Target, a gamma-butyrobetaine hydroxylase-like N-terminal domain-containing protein: MARPWPETLDFSSADKRLHVRFDDGQAFEIPFETLRVESPSAEVQGHGPGEKKMVTGKKNVGVRAAEPVGRYAVRILFDDGHDSGLFTWDYLYALGEAAR

Starting antibody Fv: VH: EVQLVQSGAEVKKPGASVKVSCKASGYIFLFLYMHWVRQAPGQGLEWIGGIIPINDKPIYRRKFQGRVTMTADTSTSTVYMELSSLRSEDTAVYYCARDRGPGFKYWGQGTLVTVSS VL: DVQVTQSPSSLSASVGDRVTITCRSSQSLQYSDGIYHLSWYLHKPGKAPQLLIYEASNRASGVPDRFSGSGSGTDFTLTISSLQPEDFATYYCMQGLTSPDTFGQGTKVEIK

Modelled complex:
């Protein structure tokens, strides 16, 4: 099946949201808090089903940097020091859909 | 809609360098590869290399290592490919293309580089 | 480097014919997510290449449904179900699994 592919990515510090548009025409605004709380790292998701941690207190979290990882993902570096989550394009798409 | 517009045709002598630009419009490309591909007369398509603009770390096909430099200017959404020590076999149409892995969906119009004495 | 080899190098066909072009890779093009990193392009003189198929079987937007891709592992096929006059072109496969990205040598399709 076709994989969602980003056309734009804009990390807006002003509104604390990632603005992303995909090549199917869908556009999402994903709060930085949502990205941090739902980070696909072992620290947040654990190592198996049911191990996901509830992450709280991230209402005002910022993004200090983002780094491409290969062709399919971005690593987001949060200003609280969390930097171990690799956000694939399809995971960002799923988060965007869920945030609606 | 993504549009890639390349600089105009170039005529160069052997041993010179050429720098081709590729400007993306309607799109912020910081996190995706921009690729360069060429086609010499009578030949097939040949991948030269690619660059993700935000991290300024290109990858080059080994054959071009040492002669090619790819750079990006994120403020103008433009990538550049510079090929040095030109030879007659470098005569080709040079294309930029944006990664839609696994494939290149958007292509520039091509830039003819002619290397002749 | 991963090599991809096309067959045939050229062919002649009539309008309405079913055309099949094959692409064979020196190693599997399947990534760990199950997706095949093979794409097909149409290229006419004086024009930029046009993406037809990505991920082995997905048709790019705006590409007529007479074009289809199939295959798995190392063997892939582009099919044109009913050749049209505008399909006179050279077709390329490309692998994008590992750097360097590599193209097949091309298949020239000539209309009889």
């Amino acid at each position: 099946m076709a994989r969602p592919w980003p056309e734009t990515l804009d990390f807006s510090s002003a509104d604390k949201r990632l603005h992303v548009r995909f090549d199917d025409g869908q556009a999402f605004e994903i709060p930085f808090e949502t990205l941090r709380v739902e980070s696909p790292s072992a620290e947040v998701q654990g190592h198996g089903p049911g191990e996901k941690k509830m992450v709280t207190g991230k209402k005002n979290v910022g993004v200090r940097a983002a780094e491409p990882v290969g062709r399919y993902a971005v690593r987001i570096l949060f200003d609280d020091g969390h930097d171990s989550g690799l956000f694939t394009w399809d995971y960002l798409y799923a988060l965007g859909e869920a945030a609606r | 809609e993504v549009q890639l517009v390349q600089s105009g045709a170039e005529v160069k002598k052997p041993g010179a360098s050429v720098k081709v630009s590729c400007k993306a419009s309607g799109y912020i490309f910081l996190f995706l590869y921009m690729h360069w591909v060429r086609q010499a007369p009578g030949q097939g398509l040949e991948w030269i290399g690619g660059i993700i603009p935000i991290n300024d770390k290109p990858i080059y096909r080994r054959k071009f290592q040492g002669r090619v430099t790819m750079t990006a200017d994120t403020s103008t959404s433009t990538v550049y490919m510079e090929l040095s020590s030109l030879r007659s076999e470098d005569t080709a149409v040079y294309y930029c293309a944006r990664d839609r892995g696994p494939g290149f969906k958007y292509w520039g119009q091509g830039t003819l580089v002619t290397v002749s004495s | 480097d991963v090599q991809v080899t096309q067959s045939p190098s050229s062919l002649s066909a009539s309008v309405g014919d079913r055309v099949t072009i094959t692409c064979r890779s020196s190693q599997s093009l399947q990534y760990s997510d199950g997706i095949y990193h093979l794409s097909w392009y149409l290229h006419k003189p004086g024009k930029a290449p046009q993406l037809l198929i990505y991920e082995a079987s997905n048709r790019a937007s705006g590409v007529p449904d007479r074009f289809s891709g199939s295959g798995s592992g190392t063997d892939f096929t582009l099919t044109i179900s009913s050749l049209q006059p505008e399909d006179f072109a050279t077709y390329y496969c490309m692998q994008g699994l590992t750097s360097p990205d590599t193209f097949g040598q091309g298949t020239k399709v000539e209309i009889k």

Binder residues carry H: for the heavy chain or L: for the light chain, and target residues have no prefix. Numbering is sequential along each chain.

The site combines hydrophobic residues (Trp5, Leu9, Ala66, Pro68, Val74, Trp89) with charged ones. The heavy-chain loops cover the hydrophobic surface and reach Glu7 and Asp23, while binder carboxylates pair with Arg3 and Arg71. Every structure and effect on binding here is a computed prediction, not a measurement. Each variant is built on and compared with the current lead, initially the starting design.

## Variant 1

What does H:I52L do in CDR-H2?

Result: Predicted binding is much weaker. H:Ile52 rests against Pro68, but with leucine the binder cannot be placed reliably. The two side chains are isomers, so branching may matter here more than hydrophobicity alone.

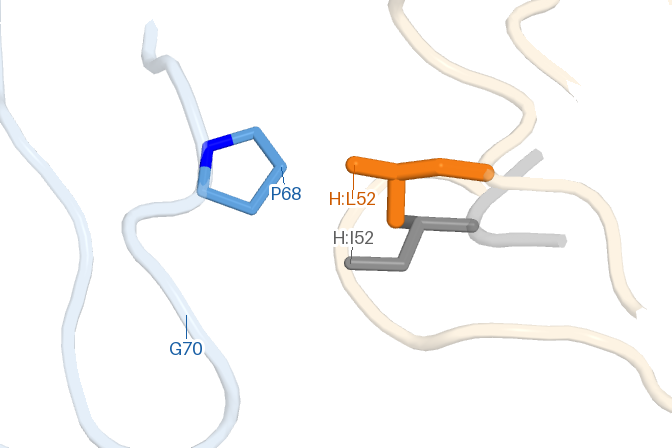
H:I52L beside Pro68 and Gly70, with the old side chain gray, the new one orange and target residues blue. Here and below, any dashes link polar atoms that lie close in one sampled model; some don't hold up in repeat predictions, and the text doesn't count them.

## Variant 2

How does L:Y31H + L:T98E, in CDR-L1 and CDR-L3, fare?

Result: The modelled interface improves, and this becomes the current lead. Neither position holds a steady target contact before or after. L:Ile35 gains packing against Arg3, but the contacts do not show how the swaps help, or which one does.

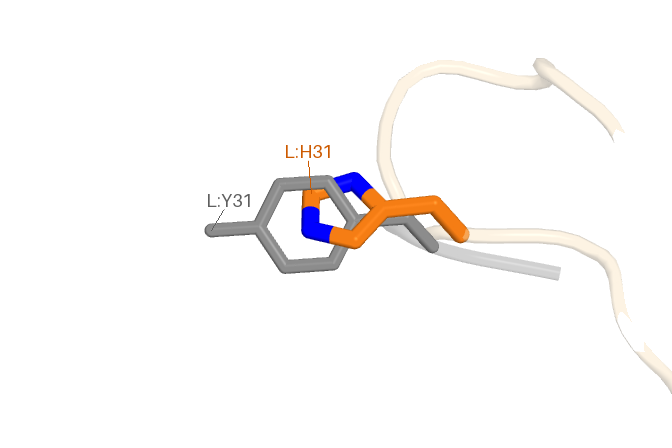
L:Y31H, with no target residue near enough to draw.

## Variant 3

What follows from H:I28V in CDR-H1?

Result: Predicted binding is about the same, and the current lead stays. Isoleucine only grazes Glu7 and Thr8, and valine has no steady contact, so the missing carbon probably contributes little.

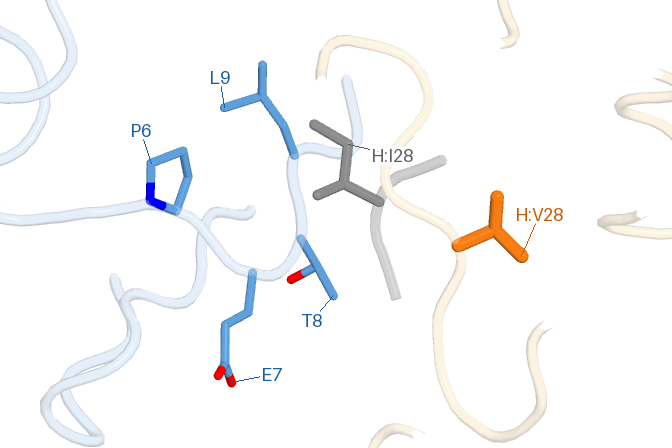
H:I28V near Pro6, Glu7, Thr8 and Leu9.

## Variant 4

What happens with H:R100I + L:I35W, in CDR-H3 and CDR-L1?

Result: The modelled interface deteriorates sharply. H:Arg100 hydrogen-bonds to the Arg3 backbone, lies against Trp5 and forms a salt bridge with Asp23, while L:Ile35 touches Arg3. The variant has no dependable binding geometry. Isoleucine cannot supply arginine's polar bonds, though the bulky tryptophan may also be responsible.

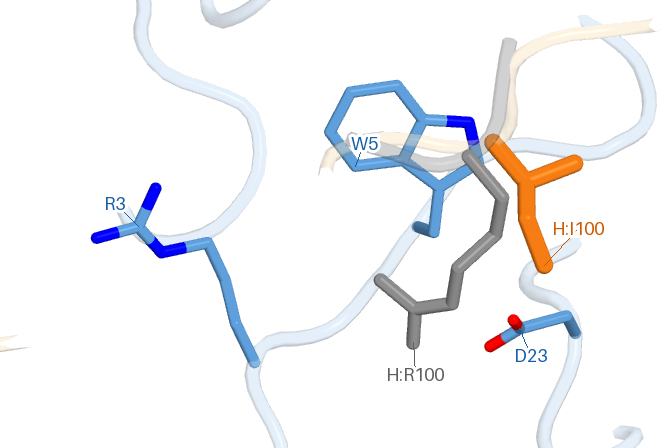
H:R100I laid onto the earlier design's pose, with Arg3, Trp5 and Asp23.

## Variant 5

How does CDR-L1 respond to L:D33S + L:H37L?

Result: The pair is predicted to weaken binding. Serine loses the aspartate's salt bridge to Arg3, and leucine only brushes Tyr72, where histidine both packs and hydrogen-bonds. L:Ile35 picks up Tyr72, but H:Tyr33 leaves Arg71 and H:Asp99 loses its backbone hydrogen bond with Trp5. The lost polar bonds are a plausible cause.

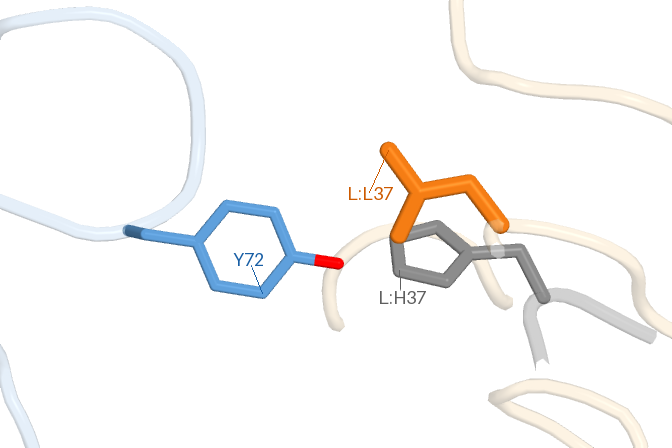
L:H37L beside Tyr72.

## Variant 6

What is the effect of H:F31Y in CDR-H1?

Result: Predicted binding is stronger, and the swap joins the current lead. Tyrosine keeps phenylalanine's contacts with Leu9, Ala66, Pro68 and Val74 and also reaches Phe11. Elsewhere, L:His37 gains a hydrogen bond to Arg3. The longer aromatic side chain appears to cover this hydrophobic patch more fully.

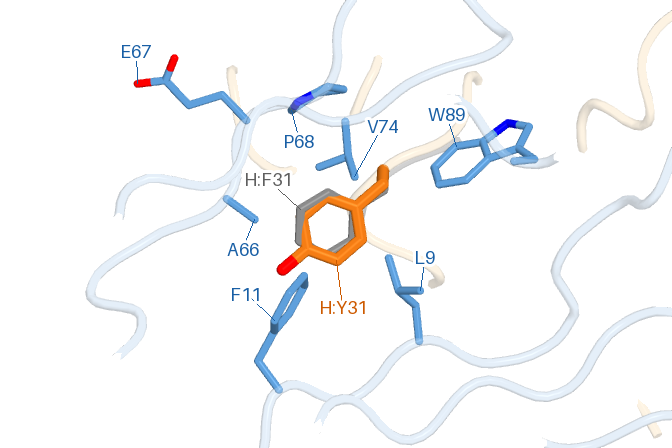
H:F31Y among Leu9, Phe11, Ala66, Pro68 and Val74.

## Variant 7

What does L:D101E do in CDR-L3?

Result: The swap is computed to be unfavorable. Both acids form a salt bridge with Arg71, so the extra methylene may make the same pairing fit less comfortably. Elsewhere, H:Lys105 gains a salt bridge to Asp23 and L:His37 loses its bond to Arg3.

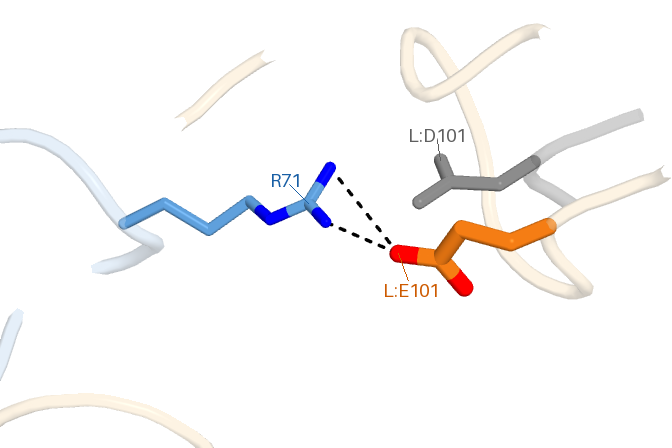
L:D101E beside Arg71.

## Variant 8

How does H:G101V + L:D101Q, in the two CDR3 loops, fare?

Result: Predicted binding is far weaker. Valine presses against Trp5, Arg71 and Tyr72, which glycine hardly reaches, and L:His31 gains contact with Tyr72. Neutral glutamine, however, gives up the Arg71 salt bridge. The lost charge, crowding by valine, or both may outweigh the added packing.

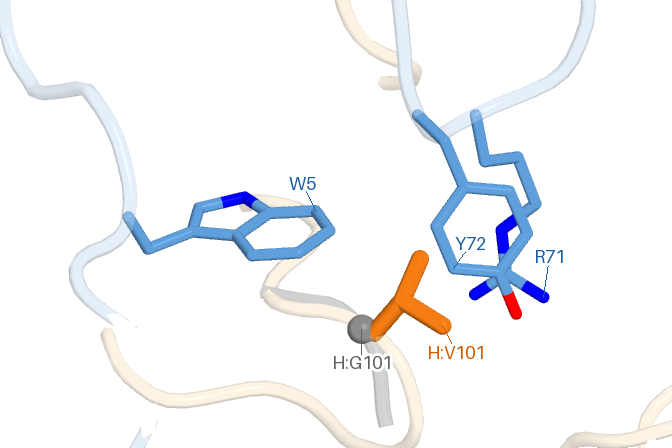
H:G101V with Trp5, Arg71 and Tyr72.

## Variant 9

What comes of H:Y31N + L:D33E, in the two CDR1 loops?

Result: The pair is computed to be highly unfavorable. In the current lead, H:Tyr31 covers the hydrophobic patch and L:Asp33 pairs with Arg3. The variant's placement is too uncertain to read contacts from. Small, polar asparagine probably suits the patch poorly, but its effect cannot be separated from the glutamate's.

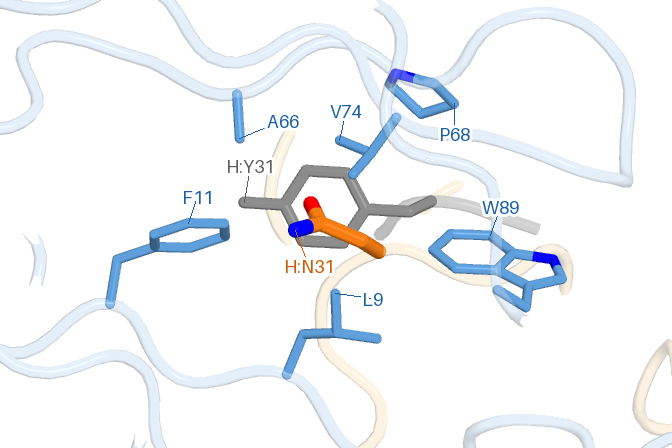
H:Y31N with Leu9, Phe11, Ala66, Pro68, Val74 and Trp89.

## Variant 10

What does H:Y31E do as a single swap?

Result: It is predicted to weaken binding greatly. The ring that meets Leu9, Phe11, Ala66, Pro68 and Val74 is gone, and no reliable complex emerges. A carboxylate is costly to bury against nonpolar side chains, which likely compounds the lost packing.

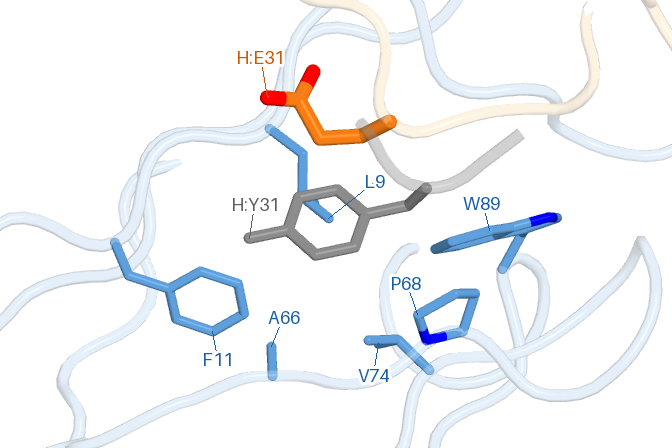
H:Y31E laid onto the earlier design's pose, with Leu9, Phe11, Ala66, Pro68, Val74 and Trp89.

## Variant 11

How does the framework swap L:Y54V fare?

Result: Predicted binding is essentially unchanged, and the swap is not kept. Valine contacts Ala2, as tyrosine does. H:Lys105 gains Asp23 and L:Asn58 gains Met1, while some Trp5 contacts and the bond from L:His37 to Arg3 disappear. These shifts may offset one another, and the ring seems dispensable.

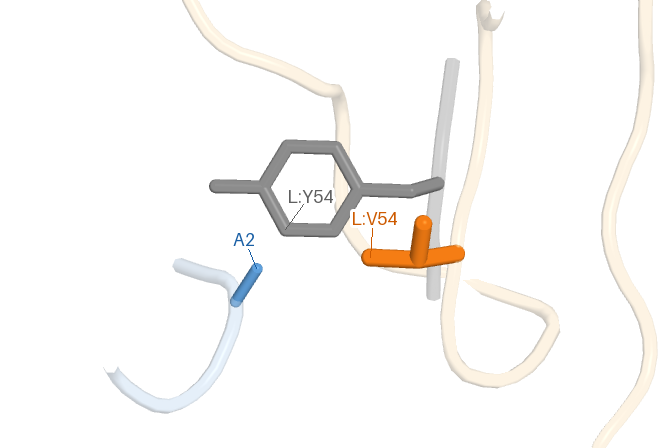
L:Y54V beside Ala2.

## Variant 12

What happens with H:I52V + H:N55D in CDR-H2?

Result: The modelled interface deteriorates. Valine still meets Pro68, and aspartate packs against that proline where asparagine only skims it, so the contacts offer no clear explanation. A smaller hydrophobic side chain or a new charge beside a nonpolar ring could each carry a cost.

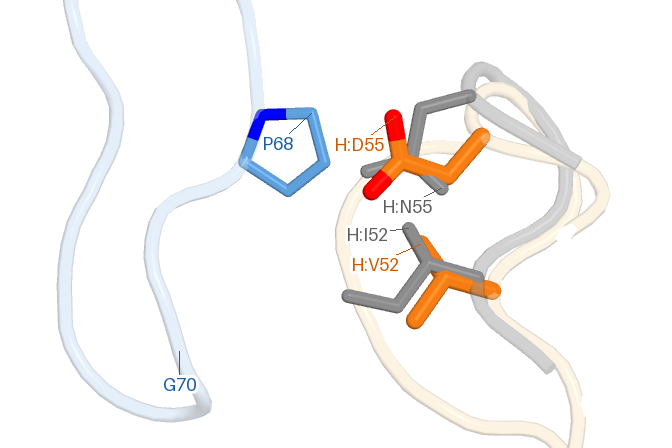
H:I52V + H:N55D near Pro68 and Gly70.

## Variant 13

What is the effect of H:R98N in CDR-H3?

Result: Predicted binding is much weaker. Arginine forms a salt bridge with Glu7, whereas the shorter, neutral asparagine makes no lasting target contact. That charge pair appears important, and a new one between H:Lys105 and Asp23 does not compensate.

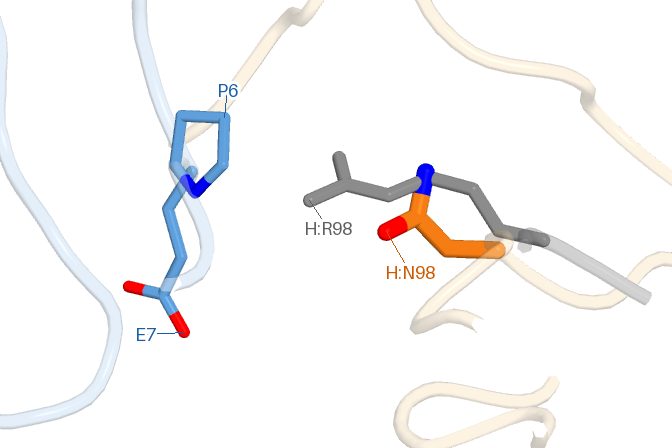
H:R98N near Pro6 and Glu7.

## Variant 14

How does H:I54V + L:D33E, in CDR-H2 and CDR-L1, fare?

Result: The combination is computed to be unfavorable. Valine retains the Pro68 contact. L:Asp33 pairs with Arg3 despite lying near the like-charged Asp90, but glutamate holds no steady contact. Losing that bridge may be the cost, although neither swap is tested alone.

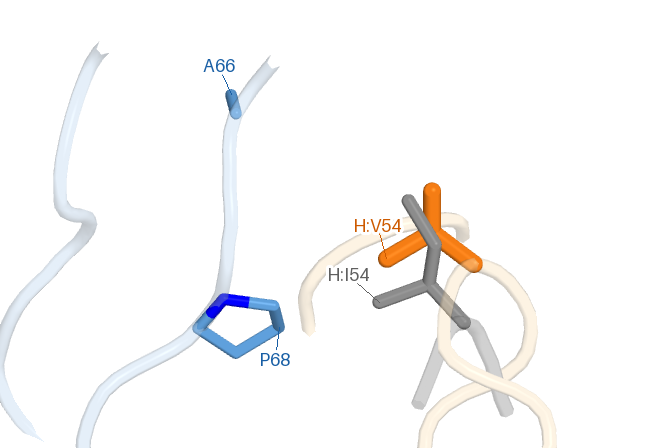
H:I54V beside Ala66 and Pro68.

## Variant 15

What does H:F29R do in CDR-H1?

Result: The swap is predicted to weaken binding. Phenylalanine lies along Pro6, Glu7, Thr8 and Leu9, while arginine touches only Glu7 and forms no salt bridge. H:Tyr27 gains a hydrogen bond to Glu7 as H:Tyr106 loses its hold there. Arginine may disturb the arrangement around Glu7 while offering little in return.

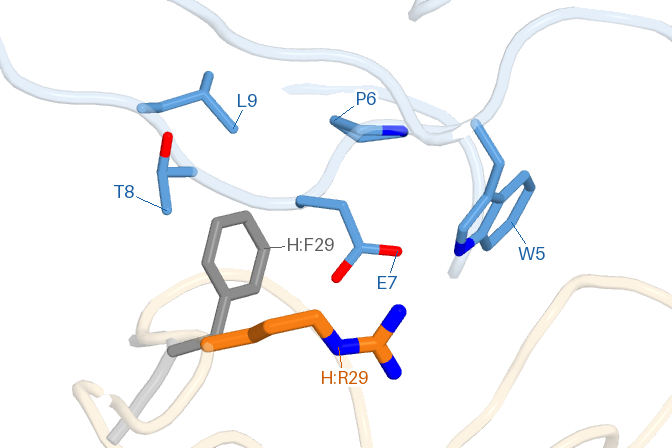
H:F29R along Trp5, Pro6, Glu7, Thr8 and Leu9.

## Variant 16

What follows from H:Y106R in CDR-H3?

Result: Predicted binding is weaker. Tyrosine's hydrogen bond and packing with Glu7 give way to a salt bridge. Elsewhere, H:Asp99 gains packing against Arg71, but H:Tyr31 loses Val74 and L:His37 its bond to Arg3. Opposite charge seems an inadequate substitute for the fit of the ring and hydroxyl.

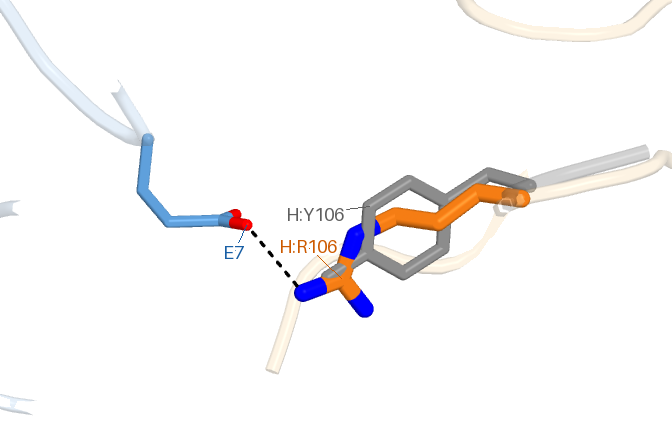
H:Y106R beside Glu7.

## Variant 17

How does H:F29N in CDR-H1 fare?

Result: The modelled interface improves, and the swap enters the current lead. Asparagine gives up most of phenylalanine's packing, keeps Thr8 and hydrogen-bonds to the Pro6 backbone. H:Asp99 also gains packing against Trp5. A short amide seems to suit this stretch of backbone better than either the ring or the long arginine.

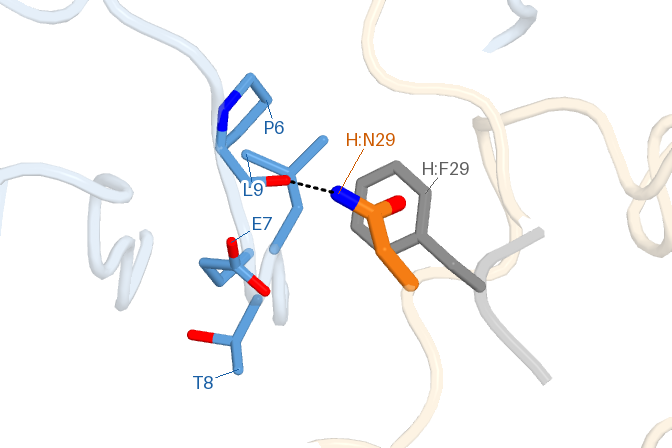
H:F29N along Pro6, Glu7, Thr8 and Leu9.

## Variant 18

What happens with H:I28L in CDR-H1?

Result: The swap is computed to be favorable and is carried forward. Neither side chain steadily contacts the target, so the effect is probably indirect, perhaps through loop shape. H:Tyr27 gains a hydrogen bond to Asp10, H:Asn29 trades its Thr8 packing for a bond to the Glu7 backbone, and H:Arg98 regains its salt bridge with Glu7.

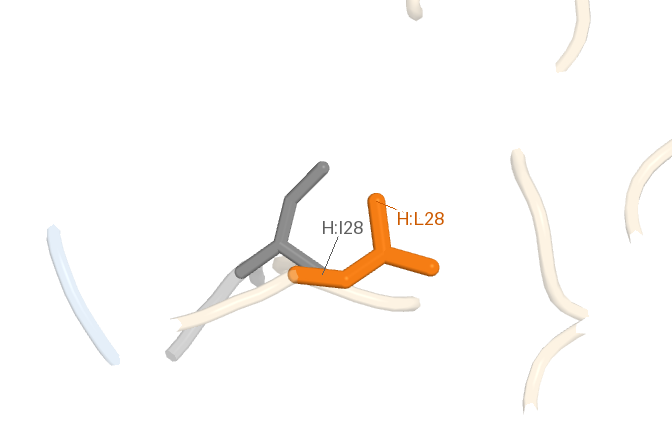
H:I28L, with no target residue near enough to draw.

## What the target wants

The best design overall is variant 18: VH: EVQLVQSGAEVKKPGASVKVSCKASGYLNLYLYMHWVRQAPGQGLEWIGGIIPINDKPIYRRKFQGRVTMTADTSTSTVYMELSSLRSEDTAVYYCARDRGPGFKYWGQGTLVTVSS VL: DVQVTQSPSSLSASVGDRVTITCRSSQSLQHSDGIYHLSWYLHKPGKAPQLLIYEASNRASGVPDRFSGSGSGTDFTLTISSLQPEDFATYYCMQGLESPDTFGQGTKVEIK

It carries H:I28L + H:F29N + H:F31Y + L:Y31H + L:T98E. Its predicted binding is far stronger than the starting design's, and its interface is modelled with confidence.

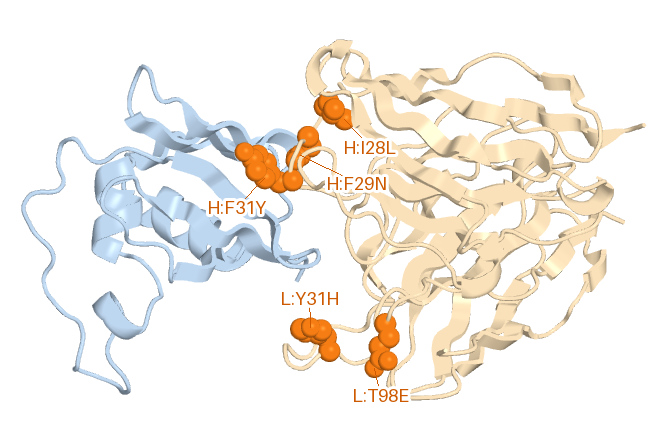
The whole final complex, with the target pale blue, the binder pale orange and side chains that differ from the start as orange spheres.

On the hydrophobic patch of Leu9, Phe11, Ala66 and Pro68, the predictions favor an aromatic ring at H:31, with tyrosine the best of those tried. They also favor keeping H:Ile52 and H:Ile54 against Pro68. Along Pro6 to Asp10 they favor hydrogen bonding, from the short amide of H:Asn29 and from H:Tyr27, with H:Leu28 apparently helping indirectly. Glu7 is best served by the charge of H:Arg98 together with the ring and hydroxyl of H:Tyr106.

The other charged residues have matching partners in the best model. Arg71 pairs with H:Asp99 and L:Asp101, Arg3 with L:Asp33, and Asp23 with H:Arg100, while L:His37 hydrogen-bonds to Arg3 and Tyr72. Support for keeping H:Ile54, H:Arg100, L:Asp33 and L:His37 comes only from paired swaps, and H:Tyr27 and H:Asp99 are never varied.

The predictions disfavor an acid in place of the H:31 ring, leucine at H:52, arginine at H:29 or H:106, and neutral replacements for the salt-bridging residues. Even lengthening L:Asp101 to glutamate is computed to be unfavorable, which suggests that side-chain reach and shape matter here alongside charge.